The starting design is an antibody Fv, a pair of heavy and light variable domains, set against a helix and the neighbouring loops of a DUF3168 domain-containing protein from Massilia.

Target sequence: MSTLIIRALLAGAADLGVPDSQILSGAPQATPAALPALYVAELDCVPEPGAGTRGDAALVTARVQVTAVSTGYDQTKTLLASVRRACNLQSGRIAGLDVVSVVREQTGPDVTDDAGAFRQSLDFGVTYYEAD

Starting design: VH: QVQLVQSGAEVKKPGESVKVSCKASGYTFTDYPIHWVRQAPGQGLEWMGWIVPGYGLTQYNEKFKGRVTITADKSTSTAYMELSSLRSEDTAVYYCARGLLSLQYWGQGTTVTVSS VL: DIQMTQSPSSLSASVGDRVTITCKASQNINSRLAWYQQKPGKAPKLLISSASNLQSGVPSRFSGSGSGTDFTLTISSLQPEDFATYFCQQHYNDVYTFGQGTKVEIK

The two are predicted to dock like this:
Amino acid sequence: MSTLIIRALLAGAADLGVPDSQILSGAPQATPAALPALYVAELDCVPEPGAGTRGDAALVTARVQVTAVSTGYDQTKTLLASVRRACNLQSGRIAGLDVVSVVREQTGPDVTDDAGAFRQSLDFGVTYYEAD
Amino acid sequence: QVQLVQSGAEVKKPGESVKVSCKASGYTFTDYPIHWVRQAPGQGLEWMGWIVPGYGLTQYNEKFKGRVTITADKSTSTAYMELSSLRSEDTAVYYCARGLLSLQYWGQGTTVTVSS
Amino acid sequence: DIQMTQSPSSLSASVGDRVTITCKASQNINSRLAWYQQKPGKAPKLLISSASNLQSGVPSRFSGSGSGTDFTLTISSLQPEDFATYFCQQHYNDVYTFGQGTKVEIK
């Protein structure tokens, strides 16, 4: 569910320049046919210790990685800046889920893939109530 | 090629129920919400609700509370909308649509006629 | 519920005219607004998401602007194929609401 939260925040962002069909689930594999693209993957998810429940939902924190893939180095940087602006410090009702916080974490290294596309990742800690 | 193909037109009487199907293809069915939107003759669009098939997560428009049920069958990549206790004002074209927030892909629509 | 009010309800314009359609939300929805075009007997077509994000395959004569409560769809040079009804739709909360529509007729 954490990837849905991040993908919805990205889809709702003004001036992101990436359509919903190019905001993809999972880790990047081959360079996609349509660029720029964003890949959204959950790296891990753990329950919050000592937190109560909200109905049948438990409070969890997931690490979610957003990977930008584009044809230009500067385009990739601009895209990740938009990703950060769209997701960081967000909370509330997102994609039908109660989100406590979305907090920016580490930025991954610059990478060029075999097709010459530029890639870089940005991680988020997503704390929300996950239905069982 | 993302496609949403809906079941055929229905004619119903007041008090009956209707169940419209929406078969999805060309993408990973569990990755995107399926929305249901209706349009009465000569009227605007009215959002009814959505399902996230991967999680079974649903949201409904309160206007239809207690009358609408949205489900999904992951094995057939098919979403369903069931509307019960039909009234003449429920006569409309019913659409399914795929999108995270905005609705990029739409089914062809299913005409439901409720006549006494 | 967030009410979406469009203006005008209908308009007539000539090919080549600049056409402006407005959409007003009953509360702040940030930039969480989409625009759709619908031709008779067809499903709606998404034109613009998140107030200003032009969808792939949509002609560049279409543009969207605004944030908060006031939003605008602009057609810079109206073409014969732009005869349609246009809807705004908020996607700010978990009850997505549409405007009542604006019918655009070619003179």
């Amino acid at each position: 569910m954490s990837t849905l939260i991040i993908r919805a925040l990205l889809a709702g962002a003004a001036d992101l320049g990436v359509p919903d069909s190019q905001i993809l689930s999972g880790a990047p594999q081959a360079t996609p046919a349509a660029l720029p693209a964003l890949y959204v993957a959950e790296l891990d998810c753990v329950p919050e210790p000592g937190a109560g429940t909200r109905g049948d939902a438990a409070l969890v924190t997931a690490r979610v990685q957003v990977t930008a893939v584009s044809t230009g180095y500067d385009q990739t940087k601009t895209l990740l800046a938009s990703v950060r602006r769209a997701c960081n410090l967000q909370s509330g009702r997102i994609a039908g889920l109660d989100v406590v916080s979305v907090v920016r974490e580490q930025t991954g290294p610059d990478v060029t893939d075999d097709a010459g596309a530029f890639r870089q990742s940005l991680d988020f800690g997503v704390t929300y109530y996950e239905a069982d | 090629q993302v496609q949403l193909v809906q079941s055929g037109a229905e004619v119903k009487k007041p008090g009956e129920s209707v169940k419209v199907s929406c078969k999805a293809s060309g993408y990973t069915f569990t990755d995107y919400p399926i929305h249901w939107v209706r349009q009465a003759p000569g009227q605007g669009l009215e959002w009814m609700g959505w399902i996230v098939p991967g999680y079974g997560l649903t949201q409904y428009n309160e206007k239809f509370k207690g009358r609408v049920t949205i489900t999904a069958d992951k094995s057939t990549s098919t979403a369903y909308m069931e509307l019960s206790s039909l009234r003449s004002e429920d006569t409309a074209v019913y659409y399914c649509a795929r999108g995270l927030l905005s609705l990029q892909y739409w089914g062809q629509g299913t005409t439901v006629t409720v006549s006494s | 519920d967030i009410q979406m009010t469009q203006s005008p309800s209908s308009l007539s314009a000539s090919v080549g005219d600049r056409v402006t359609i407005t959409c007003k939300a009953s509360q702040n929805i940030n930039s969480r607004l989409a625009w759709y075009q619908q031709k008779p007997g067809k499903a709606p077509k998404l034109l613009i998401s998140s107030a200003s994000n032009l969808q792939s395959g949509v002609p560049s004569r279409f543009s969207g602007s605004g944030s908060g409560t006031d939003f605008t769809l602009t057609i810079s040079s109206l073409q014969p194929e732009d005869f349609a009804t246009y809807f705004c739709q908020q996607h700010y909360n978990d009850v997505y609401t549409f405007g009542q529509g604006t019918k655009v007729e070619i003179k």

Numbering runs sequentially along each chain. Binder residues are marked heavy or light, and unmarked residues belong to the target. All structures and outcomes here are computed predictions, untested by experiment.

Heavy L100 and heavy L101, in CDR-H3, lie against the helix around R7, A8 and A11, while heavy D31 and heavy Y32 hydrogen-bond to R7. CDR-H2 covers a hydrophobic patch of M1, L4, A95 and L97. CDR-L2 bonds to the backbone at the helix's end, and light D94 forms a salt bridge with R93. Each trial is compared with the incumbent, the best design so far.

## Trial 1: A proline in CDR-H2

What does heavy P53→I do? It comes out behind in the prediction. Neither side chain keeps a steady contact with the target, so the contacts do not explain the result, and the starting design stays.

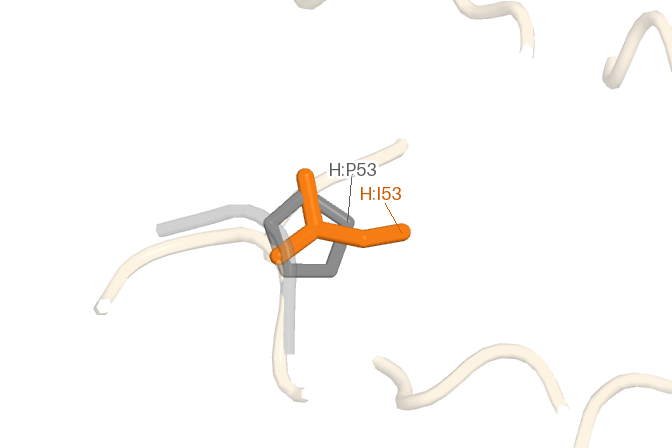
Heavy P53→I has no target residue close enough to draw; close-ups show the old side chain in gray, the new in orange and target residues in blue. The close-ups each come from a single predicted structure, whose polar contacts are dashed; only those that persist from model to model count as bonds in the text.

## Trial 2: Tryptophan in CDR-L2

How does light S50→W fare? It comes out far behind in the prediction. The serine hydrogen-bonds to the backbone of A11 and G12 and rests against A14, whereas the variant cannot be placed reliably. Tryptophan lacks the hydroxyl and is probably too bulky for so close an approach.

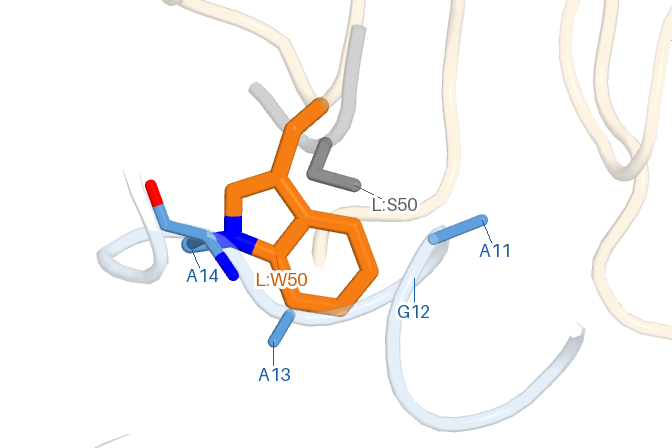
Light S50→W is shown with target A11, G12, A13 and A14.

## Trial 3: Two tyrosines and a valine

What follows from heavy G54→Y + heavy L100→V + light S31→Y? The prediction puts the combination behind, in a different pose. Heavy L100 touches R7, A11 and D20, but its valine replacement sits on G96 and L97. Light S31 only grazes A14, while the tyrosine bonds to and packs against E130. Heavy position 54 has no steady contact either way. With the whole binder repositioned, no single substitution can be blamed.

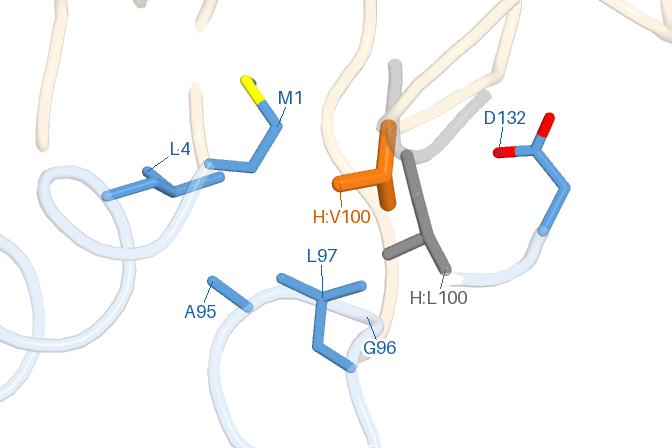
Heavy L100→V appears near target L4, A95, G96 and L97, with the old binder laid onto the new pose.

## Trial 4: Substitutions across four loops

Where does heavy D31→Y + heavy Y55→E + heavy L100→F + light S52→G land? Far behind in the prediction, with no dependable pose. In the incumbent, the heavy D31 backbone bonds to R7, heavy Y55 covers M1 and L4, and heavy L100 fits among R7, A11 and D20; light S52 has no lasting contact. A charge on the hydrophobic patch or a large ring against the helix could each be costly.

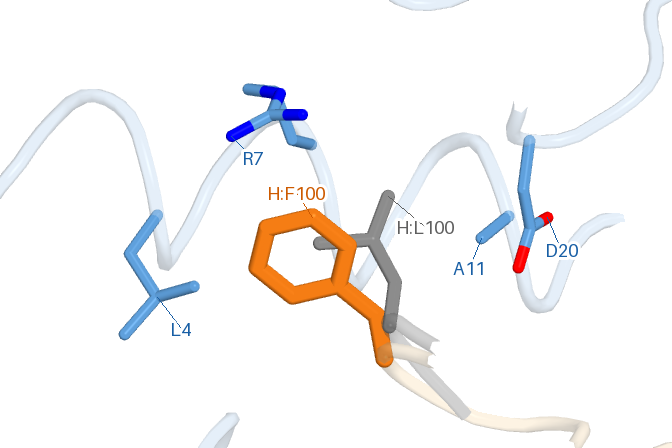
Heavy L100→F is laid onto the earlier design's pose, beside target L4, R7, A11 and D20.

## Trial 5: Histidine in CDR-H3

What happens with heavy L101→H? The variant comes out behind in the prediction. Histidine keeps leucine's packing on A8 and A11, reaches G12 and bonds to the A8 backbone. Elsewhere, light D94 gains a bond to the G96 backbone, while light N53 loses its bond to that of A13. The polar ring may sit awkwardly on these alanines, so added contacts need not mean a better design.

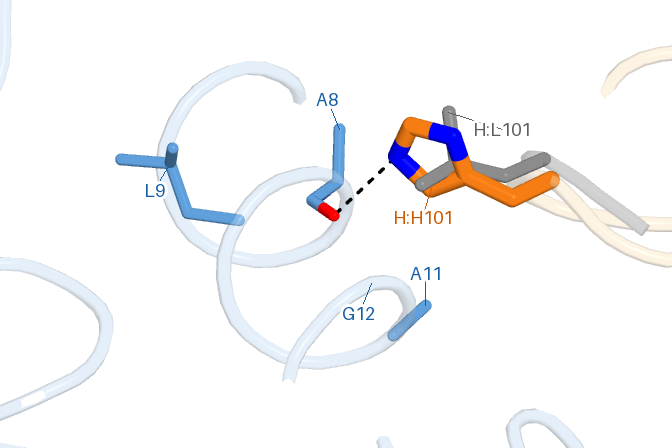
Heavy L101→H is drawn with target A8, L9, A11 and G12.

## Trial 6: Three charges and a glycine

How does heavy Y55→D + heavy S102→D + heavy Y105→R + light S50→G compare? It falls far behind in the prediction, and its placement is uncertain. It removes the ring covering M1 and L4 and the hydroxyl facing the A11 and G12 backbone. Heavy S102 lies near D20, so aspartate there may be repelled; heavy Y105 merely brushes S21. These effects cannot be separated.

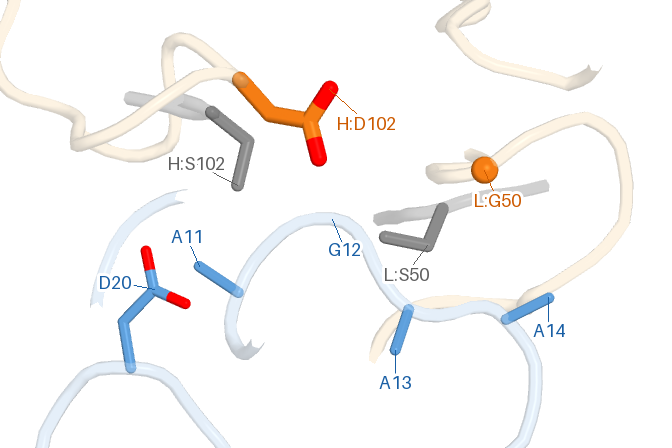
Light S50→G and heavy S102→D are shown with target A11, G12, A13, A14 and D20.

## Trial 7: CDR-H3 with CDR-L1

What comes of heavy L100→V + heavy L101→G + heavy Q104→N + light S31→Y? This set comes out ahead in the prediction, and all four substitutions enter the new incumbent. Heavy V100 packs on L4, R7 and A8 in place of R7, A11 and D20, and heavy G101 gives up leucine's packing, just skimming A11. Glancing contacts become packing for heavy N104 on D20 and light Y31 on A14. Heavy D31 trades its bond to R7 for one to S25, and bonds from heavy Y32 to the D20 backbone and light S50 to the G12 backbone disappear.

Smaller CDR-H3 side chains may let the helix settle more comfortably. The same valine and light-chain tyrosine appear in trial 3, so their value seems to depend on the accompanying substitutions.

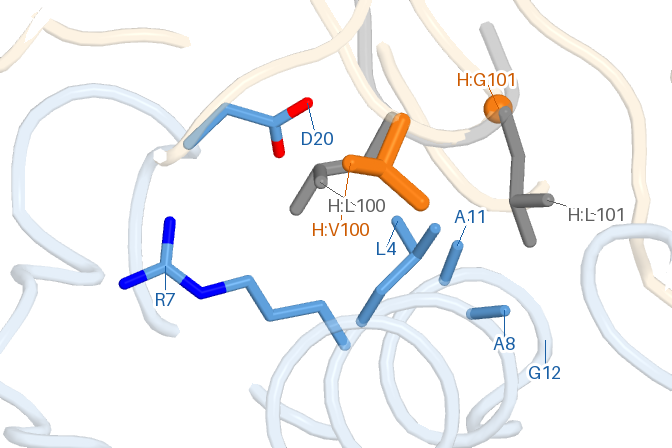
Heavy L100→V and heavy L101→G appear with target L4, R7, A8, A11, G12 and D20.

## Trial 8: CDR-H1 with CDR-L2

What does heavy Y32→I + light L54→V + light Q55→Y bring? The prediction leaves it far behind, without a trustworthy pose. In the incumbent, heavy Y32 packs on R7 and bonds to both R7 and the I23 backbone. Light Q55 bonds to the side chain and backbone of D20, while light L54 hardly reaches P19. Disrupting those hydrogen bonds is a plausible cause.

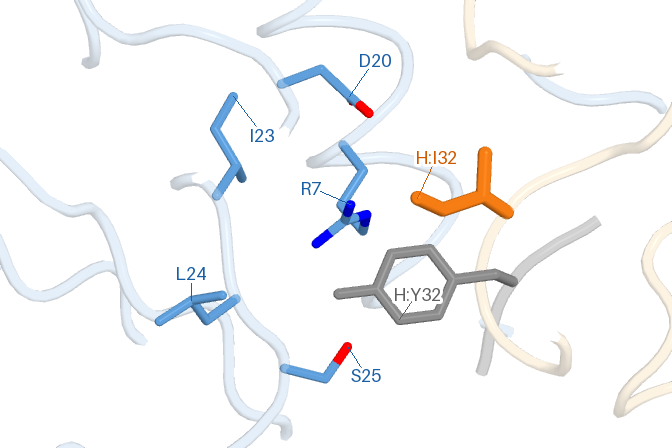
Heavy Y32→I is shown beside target R7, D20, I23, L24 and S25.

## Trial 9: A framework serine

How does light S49→Q turn out? It comes out far behind in the prediction. Serine hydrogen-bonds to D20, but glutamine only brushes V18, P19 and D20. Light Q55 also loses its packing on D20 and its bond to that backbone, although heavy N104 gains a bond to D20. The longer side chain probably disturbs a close-fitting polar site, showing how a framework position can matter.

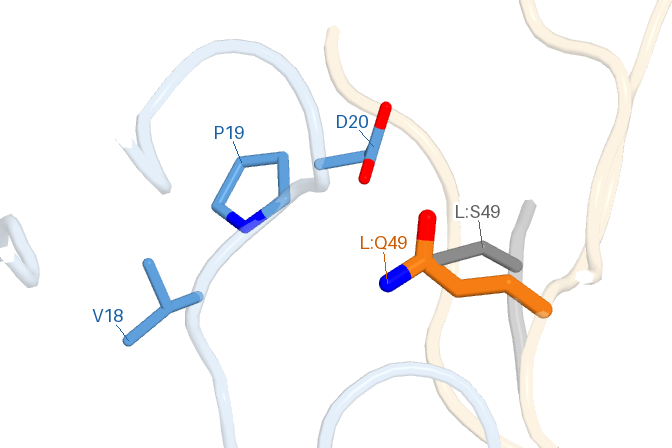
Light S49→Q is drawn with target V18, P19 and D20.

## Trial 10: Four hydrophobic replacements

Where does heavy Y55→F + light Y31→V + light R32→A + light S56→W stand? Far behind in the prediction, with no clear placement. The set removes the heavy Y55 hydroxyl and the long light R32 side chain, from residues that bond to the backbone of M1 and A8 respectively. It also alters the side chains resting on A14 and P19. Lost polar groups or poorer fit could be responsible.

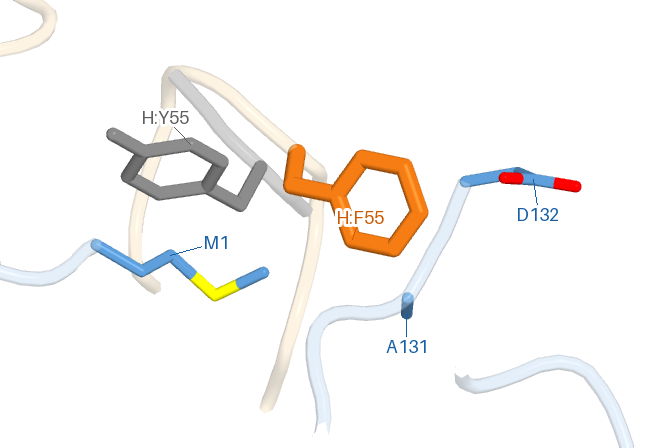
Heavy Y55→F is laid onto the earlier design's pose, near target M1, A131 and D132.

## Trial 11: Glycine in CDR-L2

What is the effect of light N53→G? The design drops far behind in the prediction, and no reliable pose emerges. Asparagine bonds to the backbone of G17 and V18 and lies against G17. Glycine has no side chain to hold this target loop and may also loosen CDR-L2.

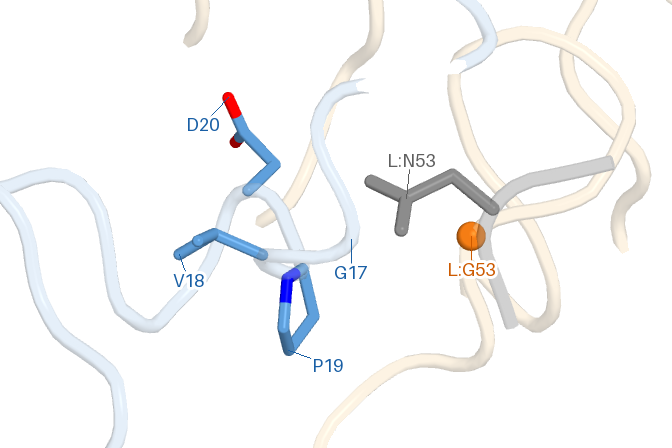
Light N53→G appears with target G17, V18, P19 and D20.

## Trial 12: Two acids and a serine

How does heavy Y32→E + heavy S102→D + light N53→S do? It comes out far behind in the prediction. Heavy E32 makes a salt bridge with R7 and bonds to S25, but lacks tyrosine's packing on R7 and bond to I23. Heavy D102 puts negative charge beside D20, and light S49 loses its bond to D20. Light S53 scarcely meets G17, forfeiting asparagine's backbone bonds. Together these costs appear to outweigh the salt bridge.

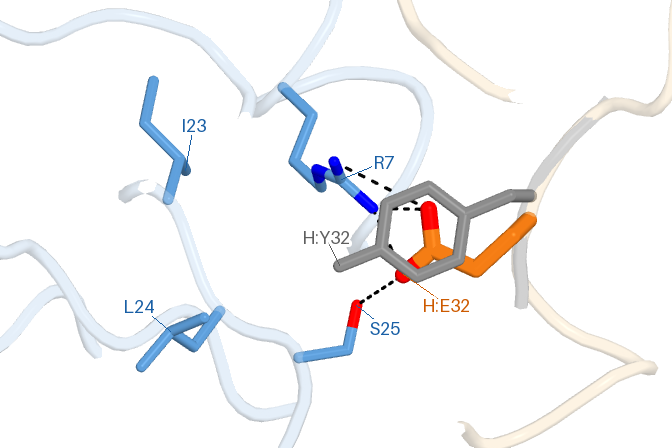
Heavy Y32→E is shown with target R7, I23, L24 and S25.

## Trial 13: Aspartate in CDR-H1

What happens with heavy F29→D? It comes out ahead in the prediction and joins the incumbent. Neither residue touches the target steadily, and heavy D31 loses its bond to S25, so the contacts leave this gain unexplained.

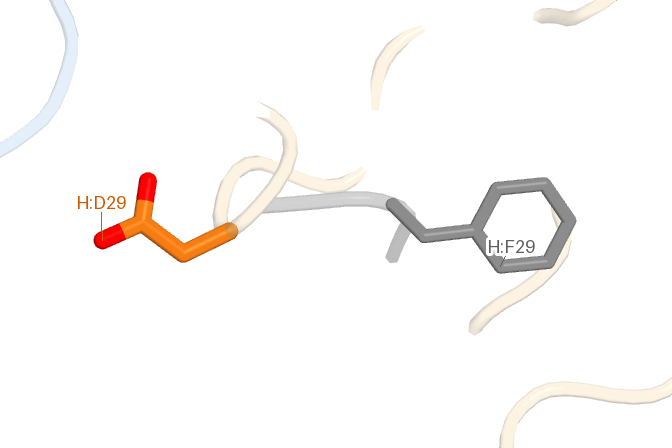
Heavy F29→D is shown with the old binder laid onto the new pose and no target residue near enough to draw.

## Trial 14: Three positions in CDR-H3

What follows from heavy V100→T + heavy S102→Y + heavy N104→Q? The prediction places it far behind and settles on no convincing pose. Threonine brings a hydroxyl where valine meets L4, R7 and A8. The other substitutions enlarge side chains beside D20, which heavy S102 grazes and heavy N104 packs against. Either added polarity or crowding might be at fault.

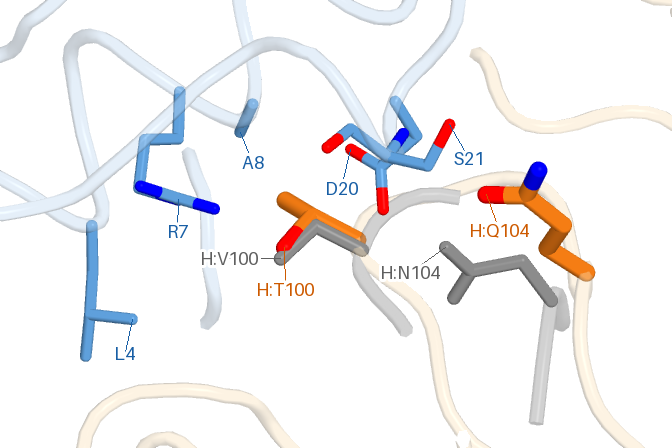
Heavy V100→T and heavy N104→Q are drawn with target L4, R7, A8, D20 and S21.

## Trial 15: Two prolines and a glycine

How does heavy P33→F + heavy P53→I + heavy G54→Y fare? It comes out ahead in the prediction, and all three substitutions are kept. Heavy F33 retains proline's contact with L4 and extends to A95, while heavy positions 53 and 54 still make no steady contact. Heavy Y27 now rests on S25, and heavy D31 bonds to T3 and S25. Heavy V100 leaves L4, and bonds from light Q55 to the D20 side chain and light D94 to the G96 backbone are lost.

The phenylalanine may cover the hydrophobic patch more fully, but it is never tried alone. Heavy P53→I, behind on its own in trial 1, may be helpful here or merely tolerated.

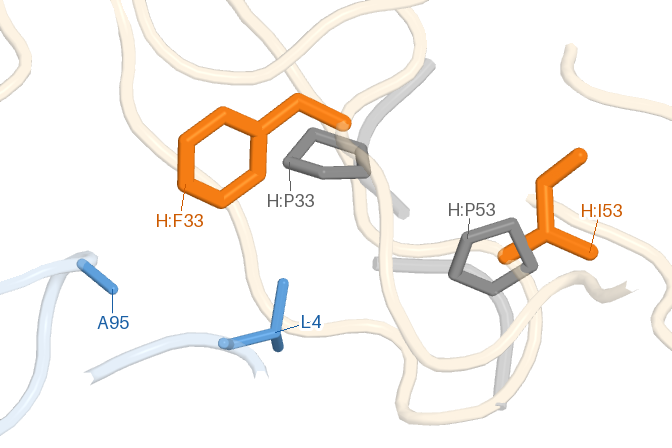
Heavy P33→F and heavy P53→I appear with target L4 and A95.

## The resulting design

The best design overall is that of trial 15, far ahead of the start in the prediction and with a confidently modelled interface. It carries heavy F29→D + P33→F + P53→I + G54→Y + L100→V + L101→G + Q104→N, together with light S31→Y.

Final design: VH: QVQLVQSGAEVKKPGESVKVSCKASGYTDTDYFIHWVRQAPGQGLEWMGWIVIYYGLTQYNEKFKGRVTITADKSTSTAYMELSSLRSEDTAVYYCARGVGSLNYWGQGTTVTVSS VL: DIQMTQSPSSLSASVGDRVTITCKASQNINYRLAWYQQKPGKAPKLLISSASNLQSGVPSRFSGSGSGTDFTLTISSLQPEDFATYFCQQHYNDVYTFGQGTKVEIK

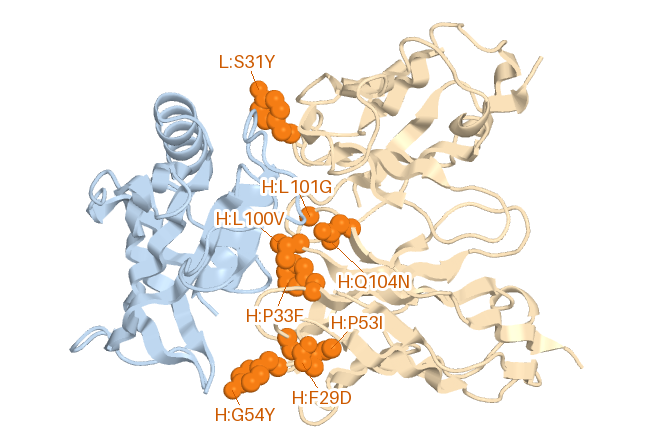
The whole final complex shows the target in pale blue, the binder in pale orange and side chains that differ from the start as orange spheres.

## What this target wants

The predictions favor compact polar side chains along the target's A11 to D20 stretch: light S50 for the backbone at the helix's end, light N53 for the G17 and V18 backbone, and light S49 for D20. Single substitutions support each of these most directly.

On less direct evidence, they favor light Q55 and heavy N104 around D20, light R32 at the A8 backbone, heavy Y32 at R7 and I23, and the small heavy V100 and heavy G101 against the helix. Over M1, L4, A95 and L97, the favored design keeps aromatic and aliphatic cover from heavy F33, W50, V52, Y55 and L57.

The predictions argue against bulk at light positions 49 and 50, glycine at light position 53 and histidine at heavy position 101. More tentatively, they disfavor acidic residues beside D20 or in place of heavy Y55.